The target is a GK1464-like domain-containing protein from Bacillales. The site, addressed here by a nanobody, combines helical surface with neighbouring strands and loops.

Target sequence: MEYIPYEELKNDMNQHLKELMMKYNLEDIGIYEEEGAGDTYYLGYTVRKDGKIYMVNMPYKKDHHGGLALQHQDWTIQEEDGESKGFKNLEAVFTHINQH

Starting nanobody: EVQLVESGGGLVQPGGSLRLSCAASGFTLIGQTVGWFRQAPGQEREFVALIISLNGNTDYSDSARGRFTISRDNAKNTVYLQMNSLKPEDTGVYFCAAILWSDSISEESYDYWGQGTQVTVSS

Predicted structure:
């Protein structure tokens, strides 16, 4: 399992926010993060599309040195009405969002 | 400005080896999947290999599996394709490409492309 420094990963994600916003025709985008149970850490994006807000994120394993390791690229979409899981890439995430 | 630049192509005899490099500038590869694609004259561009830079997971076409190895060096912002046991059928222009948060083997999914480097396998 390969750990990358949290700061390095977050800096990389910040560099690509505008690109993702333009690519998927989003009204707004920002970083989403949340501490989970145990050593789980959720990281991804908060997006606005067609007036609705979505949190799209994946679980990482956190070590004691500020490192994060991606276990599976498996995106969850959280929205006001609940959540949908099992998206293997952002194209699938935004295809789902654009259909609703 | 975002750029991908391939290098390391050339002329090699059958059974030989080449190491291709794909260097990125203007962005970091950490969140990118980097794929190698190749195109022979008169043929469609075909998938060769990909690596998910974040965790190092890889995938290969059937023709590449066992002979080619894709790897990355995040500190150098570079992805490599080590090609061993080269055959005349491997001749073509090799392109690297990148896409955020994807594991697609389809060329139409990739957003950034290099200009390509020529690989020629001939006696």
């Amino acid at each position: 399992m390969e750990y990358i420094p949290y700061e390095e990963l977050k800096n990389d994600m910040n560099q690509h926010l505008k690109e993702l916003m333009m690519k998927y025709n989003l009204e707004d985008i920002g970083i989403y993060e949340e501490e989970g149970a145990g050593d789980t850490y959720y990281l991804g994006y908060t997006v606005r599309k067609d007036g609705k807000i979505y949190m799209v994120n994946m679980p990482y394993k956190k070590d004691h040195h500020g490192g994060l390791a991606l276990q599976h690229q498996d995106w969850t979409i959280q929205e006001e009405d609940g959540e949908s899981k099992g998206f293997k890439n952002l194209e699938a995430v935004f295809t789902h969002i654009n259909q609703h | 400005e975002v750029q991908l630049v391939e290098s390391g192509g050339g002329l090699v005899q059958p059974g030989g080896s080449l190491r291709l490099s794909c260097a990125a500038s203007g962005f970091t590869l950490i969140g990118q999947t980097v794929g190698w694609f190749r195109q022979a004259p008169g043929q469609e561009r075909e998938f060769v290999a990909l690596i998910i830079s974040l965790n190092g997971n890889t995938d290969y076409s059937d023709s590449a599996r066992g002979r080619f190895t894709i790897s990355r060096d995040n500190a150098k912002n570079t992805v490599y394709l080590q090609m061993n046991s080269l055959k005349p059928e491997d001749t073509g222009v090799y392109f690297c490409a990148a896409i955020l948060w994807s594991d697609s083997i389809s060329e139409e999914s990739y957003d950034y492309w290099g200009q390509g480097t020529q690989v020629t396998v001939s006696s």

Nothing here has been assayed, and all structures and effects on binding are model predictions. Residues are numbered sequentially along each chain, not by an antibody scheme. Each variant is built on, and compared with, the current lead, initially the starting nanobody.

The first variant puts isoleucine in place of Leu100 and aspartate in place of Trp101, in the binder's CDR3. Leu100 rests against target His16 and Leu20, and Trp101 against target Tyr45, Met58, Trp75 and Leu90. Following these substitutions, the complex shows impaired predicted binding. The binder can no longer be placed reliably. A charge among hydrophobic residues is a plausible cause, but the two changes are not separated.

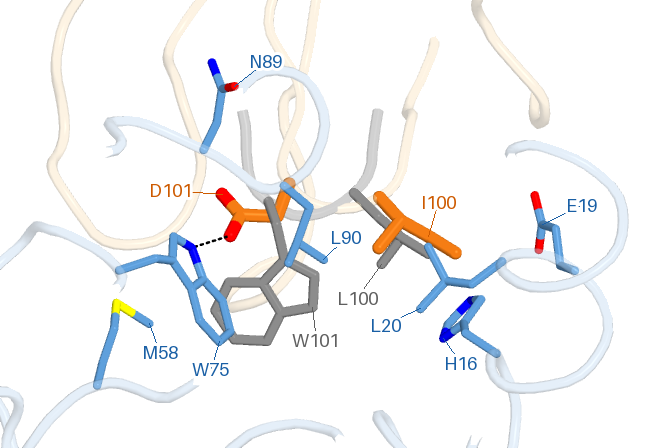
Leu100 to isoleucine and Trp101 to aspartate, with old side chains gray, new ones orange, and target residues including His16, Leu20 and Trp75 blue. Only one of the repeated predictions is pictured each time, with dashes for its possible hydrogen bonds; a bond that most other predictions lack is treated as absent in the text.

Valine goes in place of Ile99, a CDR3 residue that grazes target Lys23 and Glu91. Against the target, this makes for a better predicted binder, which becomes the current lead. Valine, one carbon smaller, only brushes Lys23, and the contacts do not explain the gain.

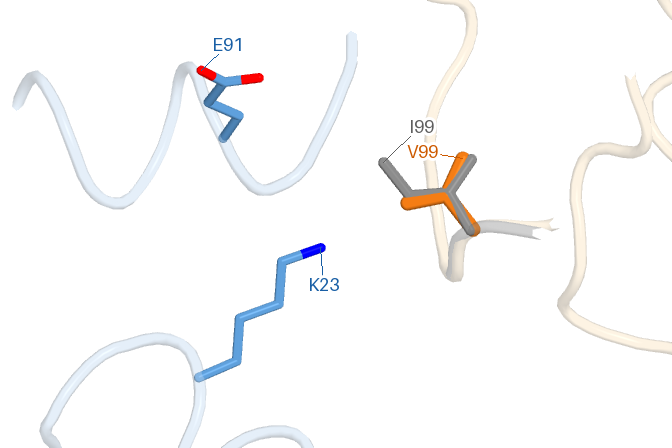
Ile99 to valine, with target Lys23 and Glu91.

Isoleucine in place of Trp101 comes with glutamate in place of Asp103. Besides its packing, Trp101 hydrogen-bonds to target Tyr45 and pairs backbones with target Leu90. Asp103 lies against target Lys88 and hydrogen-bonds to Asn89. In this variant, the modelled interaction is greatly weakened. No dependable arrangement emerges. Isoleucine lacks the broad ring and its hydrogen-bond donor, while glutamate moves the charge outward, and either could be responsible.

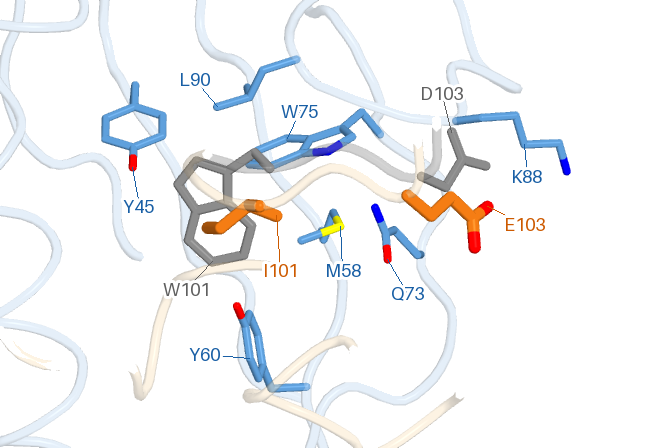
Trp101 to isoleucine and Asp103 to glutamate, with target Tyr45, Met58, Trp75 and Lys88.

Arginine goes in place of Ile30 in CDR1, and valine in place of Leu54 in CDR2. Ile30 contacts target Ile4, Glu8 and Asp12, and Leu54 contacts target Ile4, Tyr60 and Leu70. Following these substitutions, predicted binding is severely impaired. The new contacts are uncertain. Arginine may fit poorly despite the nearby acids, or valine may fall short of the hydrophobic patch.

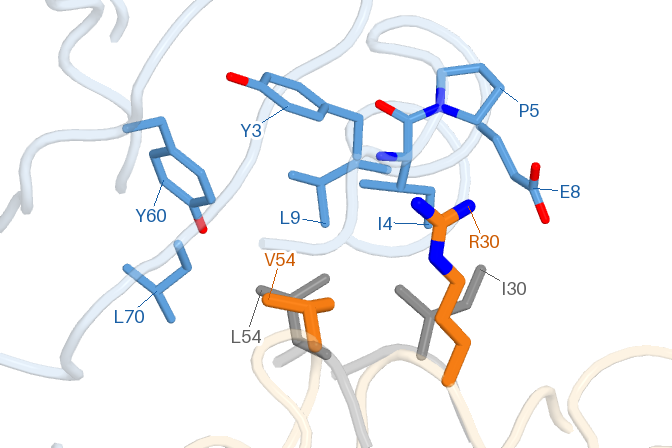
Ile30 to arginine and Leu54 to valine, overlaid on the earlier pose beside target Ile4, Glu8, Tyr60 and Leu70.

Alanine goes in place of Ser109, which hydrogen-bonds from CDR3 to target Glu91. This makes for an essentially unchanged binder in the prediction, and the current lead stays. Alanine skims target Lys23 and Glu91, while binder Asn55 picks up contact with target Leu70. The serine's hydrogen bond appears dispensable.

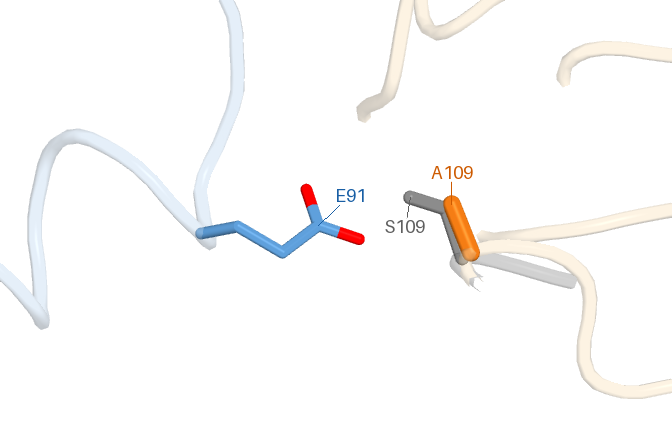
Ser109 to alanine, with target Glu91.

Serine goes in place of Asp103, the CDR3 partner of target Lys88 and Asn89. In this variant, the computed interaction is much weaker. The binder has no well-defined position. Serine can hydrogen-bond, but is shorter and neutral, suggesting that aspartate's reach or its charge near the lysine matters.

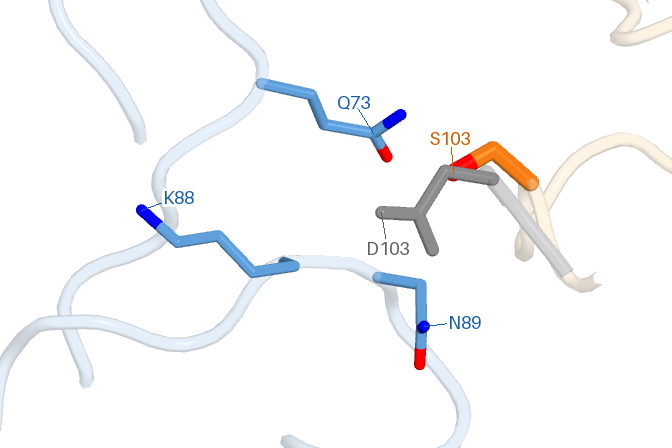
Asp103 to serine, overlaid on the earlier pose beside target Gln73, Lys88 and Asn89.

Glutamine in place of Ser109 lengthens the binder side chain that bonds to target Glu91. Following this substitution, the complex shows about the same predicted binding, and serine is retained. Glutamine makes only glancing contact with target Lys23 and Glu91, again suggesting that little depends on this position.

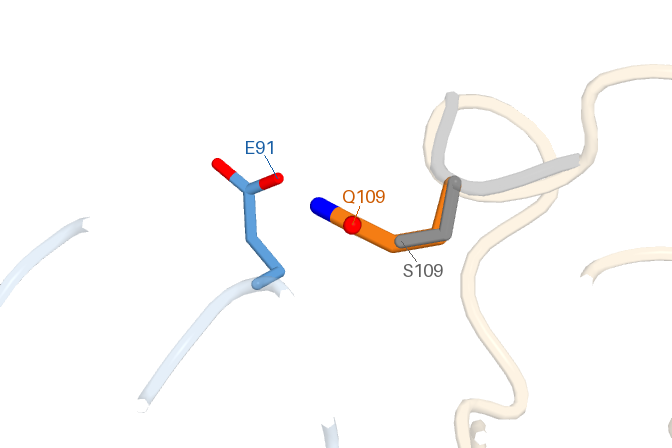
Ser109 to glutamine, with target Glu91.

Tryptophan goes in place of Leu54, which nestles against target Ile4, Tyr60 and Leu70. Against the target, this makes for a far worse predicted binder. No trustworthy placement is found. The patch is hydrophobic, but the large, rigid indole may not fit where leucine does.

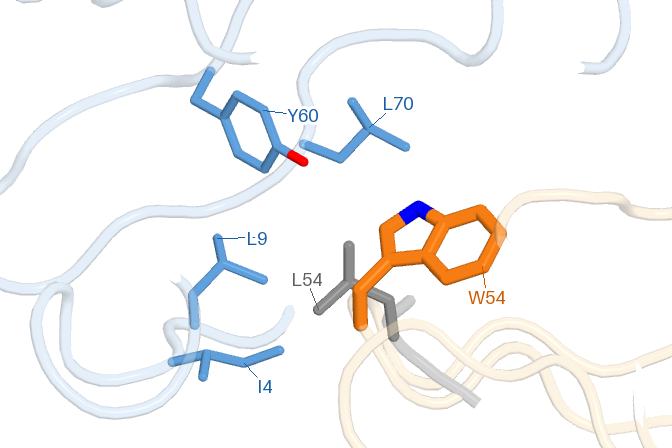
Leu54 to tryptophan, with target Ile4, Leu9, Tyr60 and Leu70.

Threonine goes in place of Leu100, the CDR3 residue lying on target His16 and Leu20. In this variant, the predicted interaction is greatly weakened. Its contacts cannot be assigned. Threonine is shorter, more polar and branched close to the backbone, so it probably cannot cover this helical surface as leucine does.

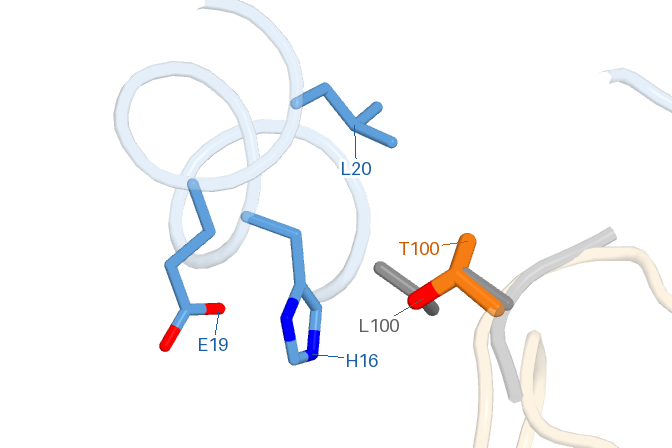
Leu100 to threonine, with target His16, Glu19 and Leu20.

Serine in place of Trp101 is paired with histidine in place of Asp103. The tryptophan sits among target Tyr45, Met58, Gln73, Trp75 and Leu90, and the aspartate beside target Lys88 and Asn89. Following these substitutions, modelled binding is severely impaired. The geometry of the complex is unresolved. Losing the aromatic packing and losing the carboxylate could both contribute.

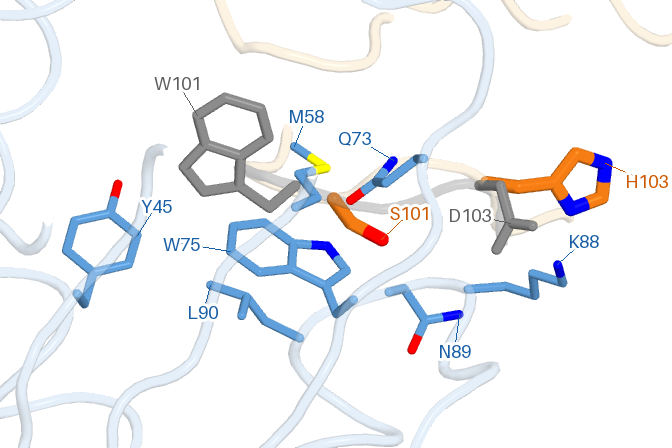
Trp101 to serine and Asp103 to histidine, overlaid on the earlier pose beside target Tyr45, Trp75, Lys88 and Asn89.

Histidine alone goes in place of Asp103, changing the partner of target Lys88 and Asn89 while keeping binder Trp101. This makes for a far worse binder in the prediction. Again there is no reliable placement. Histidine and serine differ in size but both lack the negative charge, which points toward a need for the carboxylate.

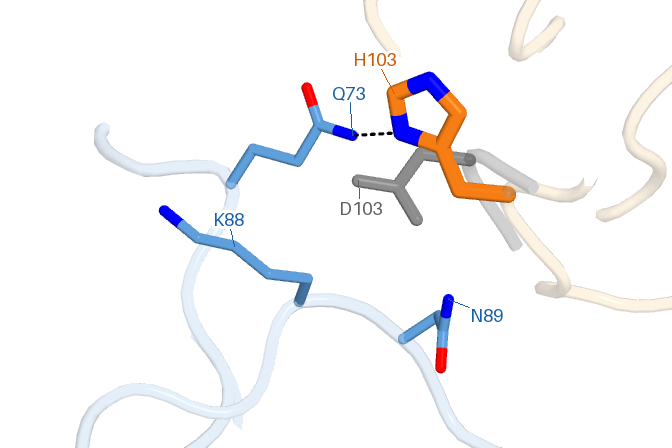
Asp103 to histidine, with target Gln73, Lys88 and Asn89.

Histidine goes in place of Asn55, which hydrogen-bonds from CDR2 to the backbone of target Gln71. In this variant, the interaction is predicted to be much weaker. How it would dock is unclear. A backbone partner has little freedom to adjust, and the bulkier ring may be unable to reproduce the amide's geometry.

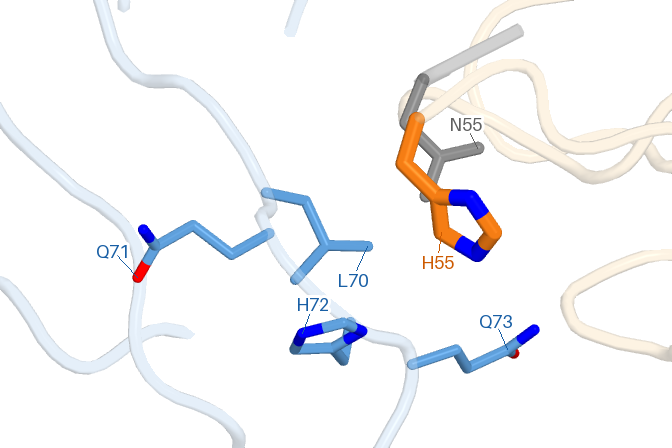
Asn55 to histidine, with target Leu70, Gln71, His72 and Gln73.

Tyrosine goes in place of Thr28, a CDR1 residue hydrogen-bonded to target Asp12. Following this substitution, the complex shows greatly impaired computed binding. No clear binding mode remains. Tyrosine keeps a hydroxyl but carries it much farther out, on a ring that may crowd the target helix.

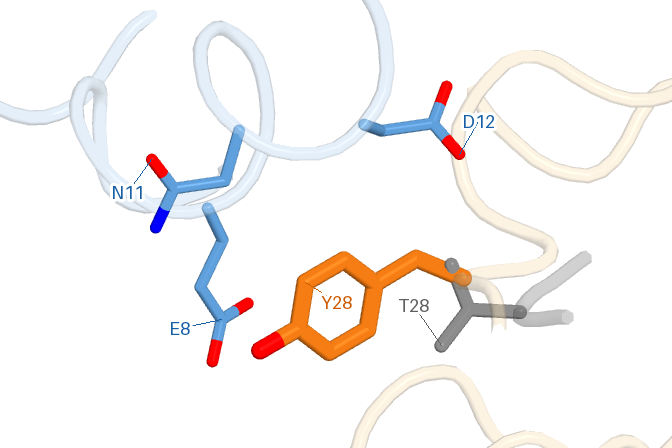
Thr28 to tyrosine, with target Glu8, Asn11 and Asp12.

Threonine goes in place of Gly31, a CDR1 residue only lightly touching target Asp12 in the current lead. Against the target, this makes for a far better predicted binder, which becomes the current lead. Thr31 both presses against Asp12 and hydrogen-bonds to it. The backbone of binder Ile30 also gains a bond to Asp12, and binder Thr28 bonds to target Gln15 through side chain and backbone. A small hydroxyl donor suits the carboxylate, and replacing flexible glycine may steady the whole loop.

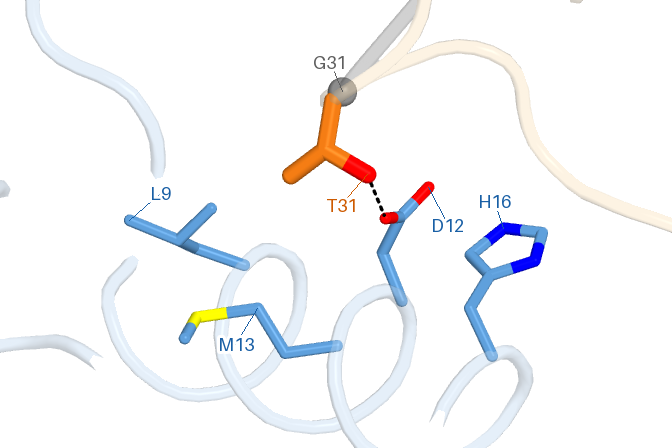
Gly31 to threonine, with target Leu9, Asp12, Met13 and His16.

Valine in place of Ser53 comes with glutamine in place of Asn57. Neither original CDR2 residue has a persistent target contact. In this variant, the modelled interaction is strengthened, and both substitutions join the current lead. The new residues make no lasting contact either. An effect on loop shape is possible, but the contacts offer no explanation, and neither substitution can be credited alone.

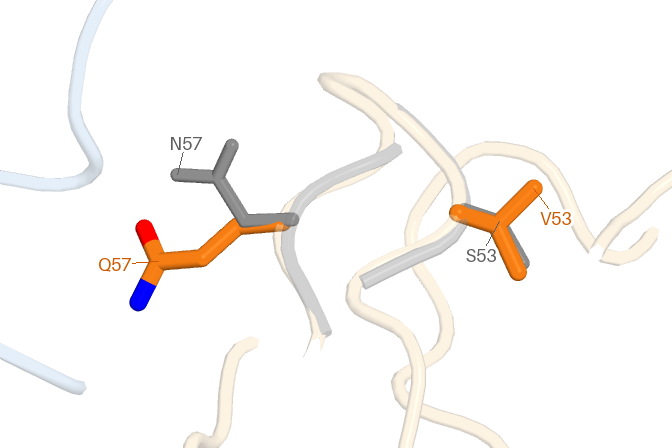
Ser53 to valine and Asn57 to glutamine, with no target residue near enough to draw.

Glutamate goes in place of Ser109, which now only brushes target Lys23 and Glu91. Following this substitution, predicted binding is essentially unchanged, and the current lead stands. The new acid lies near the like charge of Glu91 without evident cost, perhaps because solvent screens the pair.

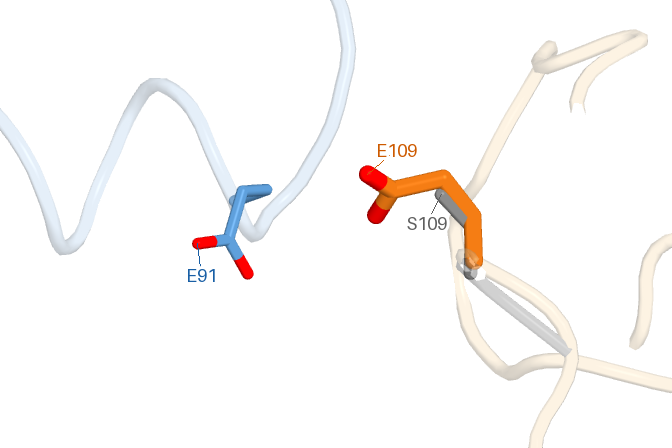
Ser109 to glutamate, with target Glu91.

Asparagine goes in place of Tyr112, a CDR3 residue that leans on target Glu19 and hydrogen-bonds to it. This makes for a comparable predicted binder, and tyrosine stays. Asparagine holds no consistent contact, so the tyrosine's interactions seem to add little.

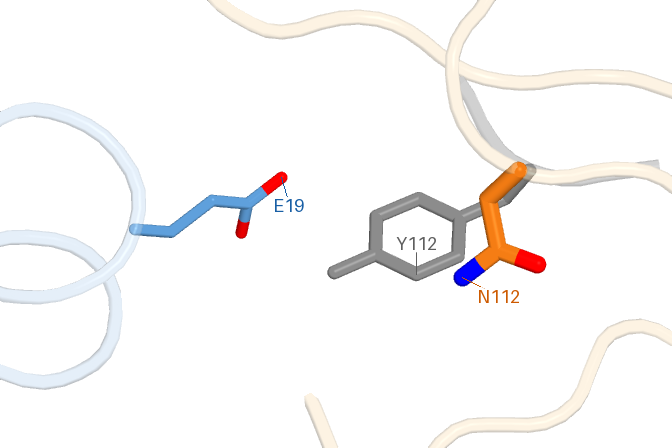
Tyr112 to asparagine, with target Glu19.

Asparagine goes in place of Thr28, now hydrogen-bonded to target Asp12 and Gln15. In this variant, the computed interaction is preserved, and the current lead is kept. Asparagine merely grazes target Glu8, Asp12 and His16. Binder Ile30 loses its backbone bond to Asp12 and Thr31 its packing there, while binder Trp101 gains contact with target Met13. Set beside the tyrosine variant, this suggests that modest size matters more here than particular bonds.

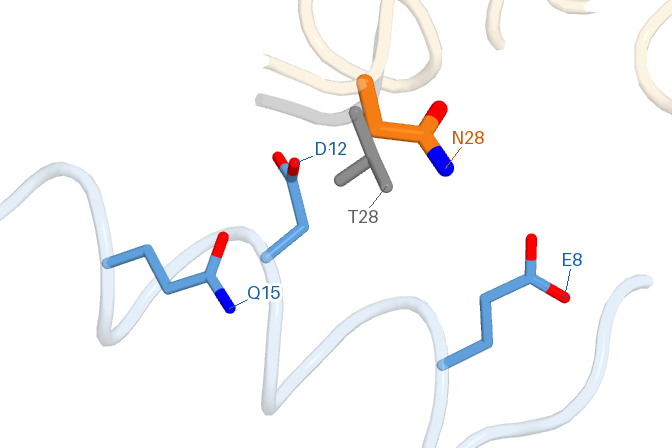
Thr28 to asparagine, with target Glu8, Asp12 and Gln15.

Serine goes in place of Ile52, a CDR2 residue in marginal contact with target Gln73. Following this substitution, predicted binding is severely impaired. Serine keeps that faint contact, but the interface shifts elsewhere. Binder Asn55 leaves the target Gln71 backbone for Glu2, and binder Leu54 gains contact with target Ile4. Binder Arg72 loses its salt bridge to target Glu2, and binder Asp103 its bond to target Asn89. Isoleucine probably supports the loop arrangement behind these contacts.

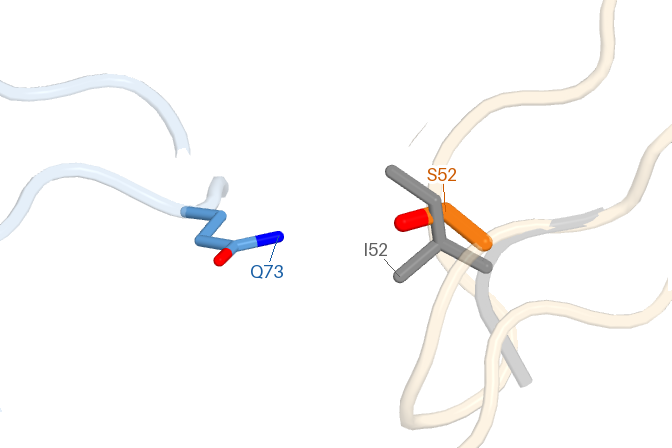
Ile52 to serine, with target Gln73.

The best design overall carries threonine in place of Gly31, valine in place of Ser53, glutamine in place of Asn57 and valine in place of Ile99. It is predicted to bind far better than the starting nanobody, with a confidently modelled interface.

Final sequence: EVQLVESGGGLVQPGGSLRLSCAASGFTLITQTVGWFRQAPGQEREFVALIIVLNGQTDYSDSARGRFTISRDNAKNTVYLQMNSLKPEDTGVYFCAAVLWSDSISEESYDYWGQGTQVTVSS

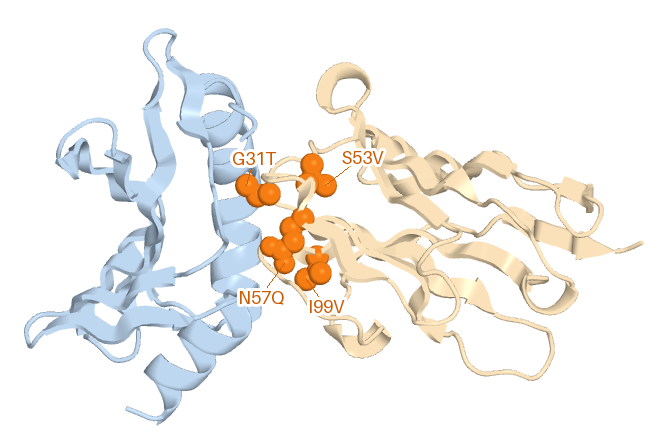
The final complex, with the target pale blue, the binder pale orange and side chains that differ from the start as orange spheres.

For this target, the predictions favor closely fitted hydrophobic side chains flanked by short polar ones. In CDR3, that means tryptophan at 101 among target Tyr45, Met58, Trp75 and Leu90, although it is only ever changed alongside another residue. It also means leucine at 100 on target His16 and Leu20, and aspartate at 103 by target Asn89. In CDR1, they favor threonine at 31 against target Asp12 and a compact polar residue at 28. In CDR2, they favor leucine at 54 on target Tyr60 and Leu70, asparagine at 55 for the target Gln71 backbone, and isoleucine at 52 as likely support. Valine at 99 and the Val53 and Gln57 pair help with little direct contact.

Binder positions 109 and 112 tolerate the substitutions tried. The predictions argue against bulky rings at 28, 54 and 55, small polar residues at 52 and 100, and removal of the acid at 103.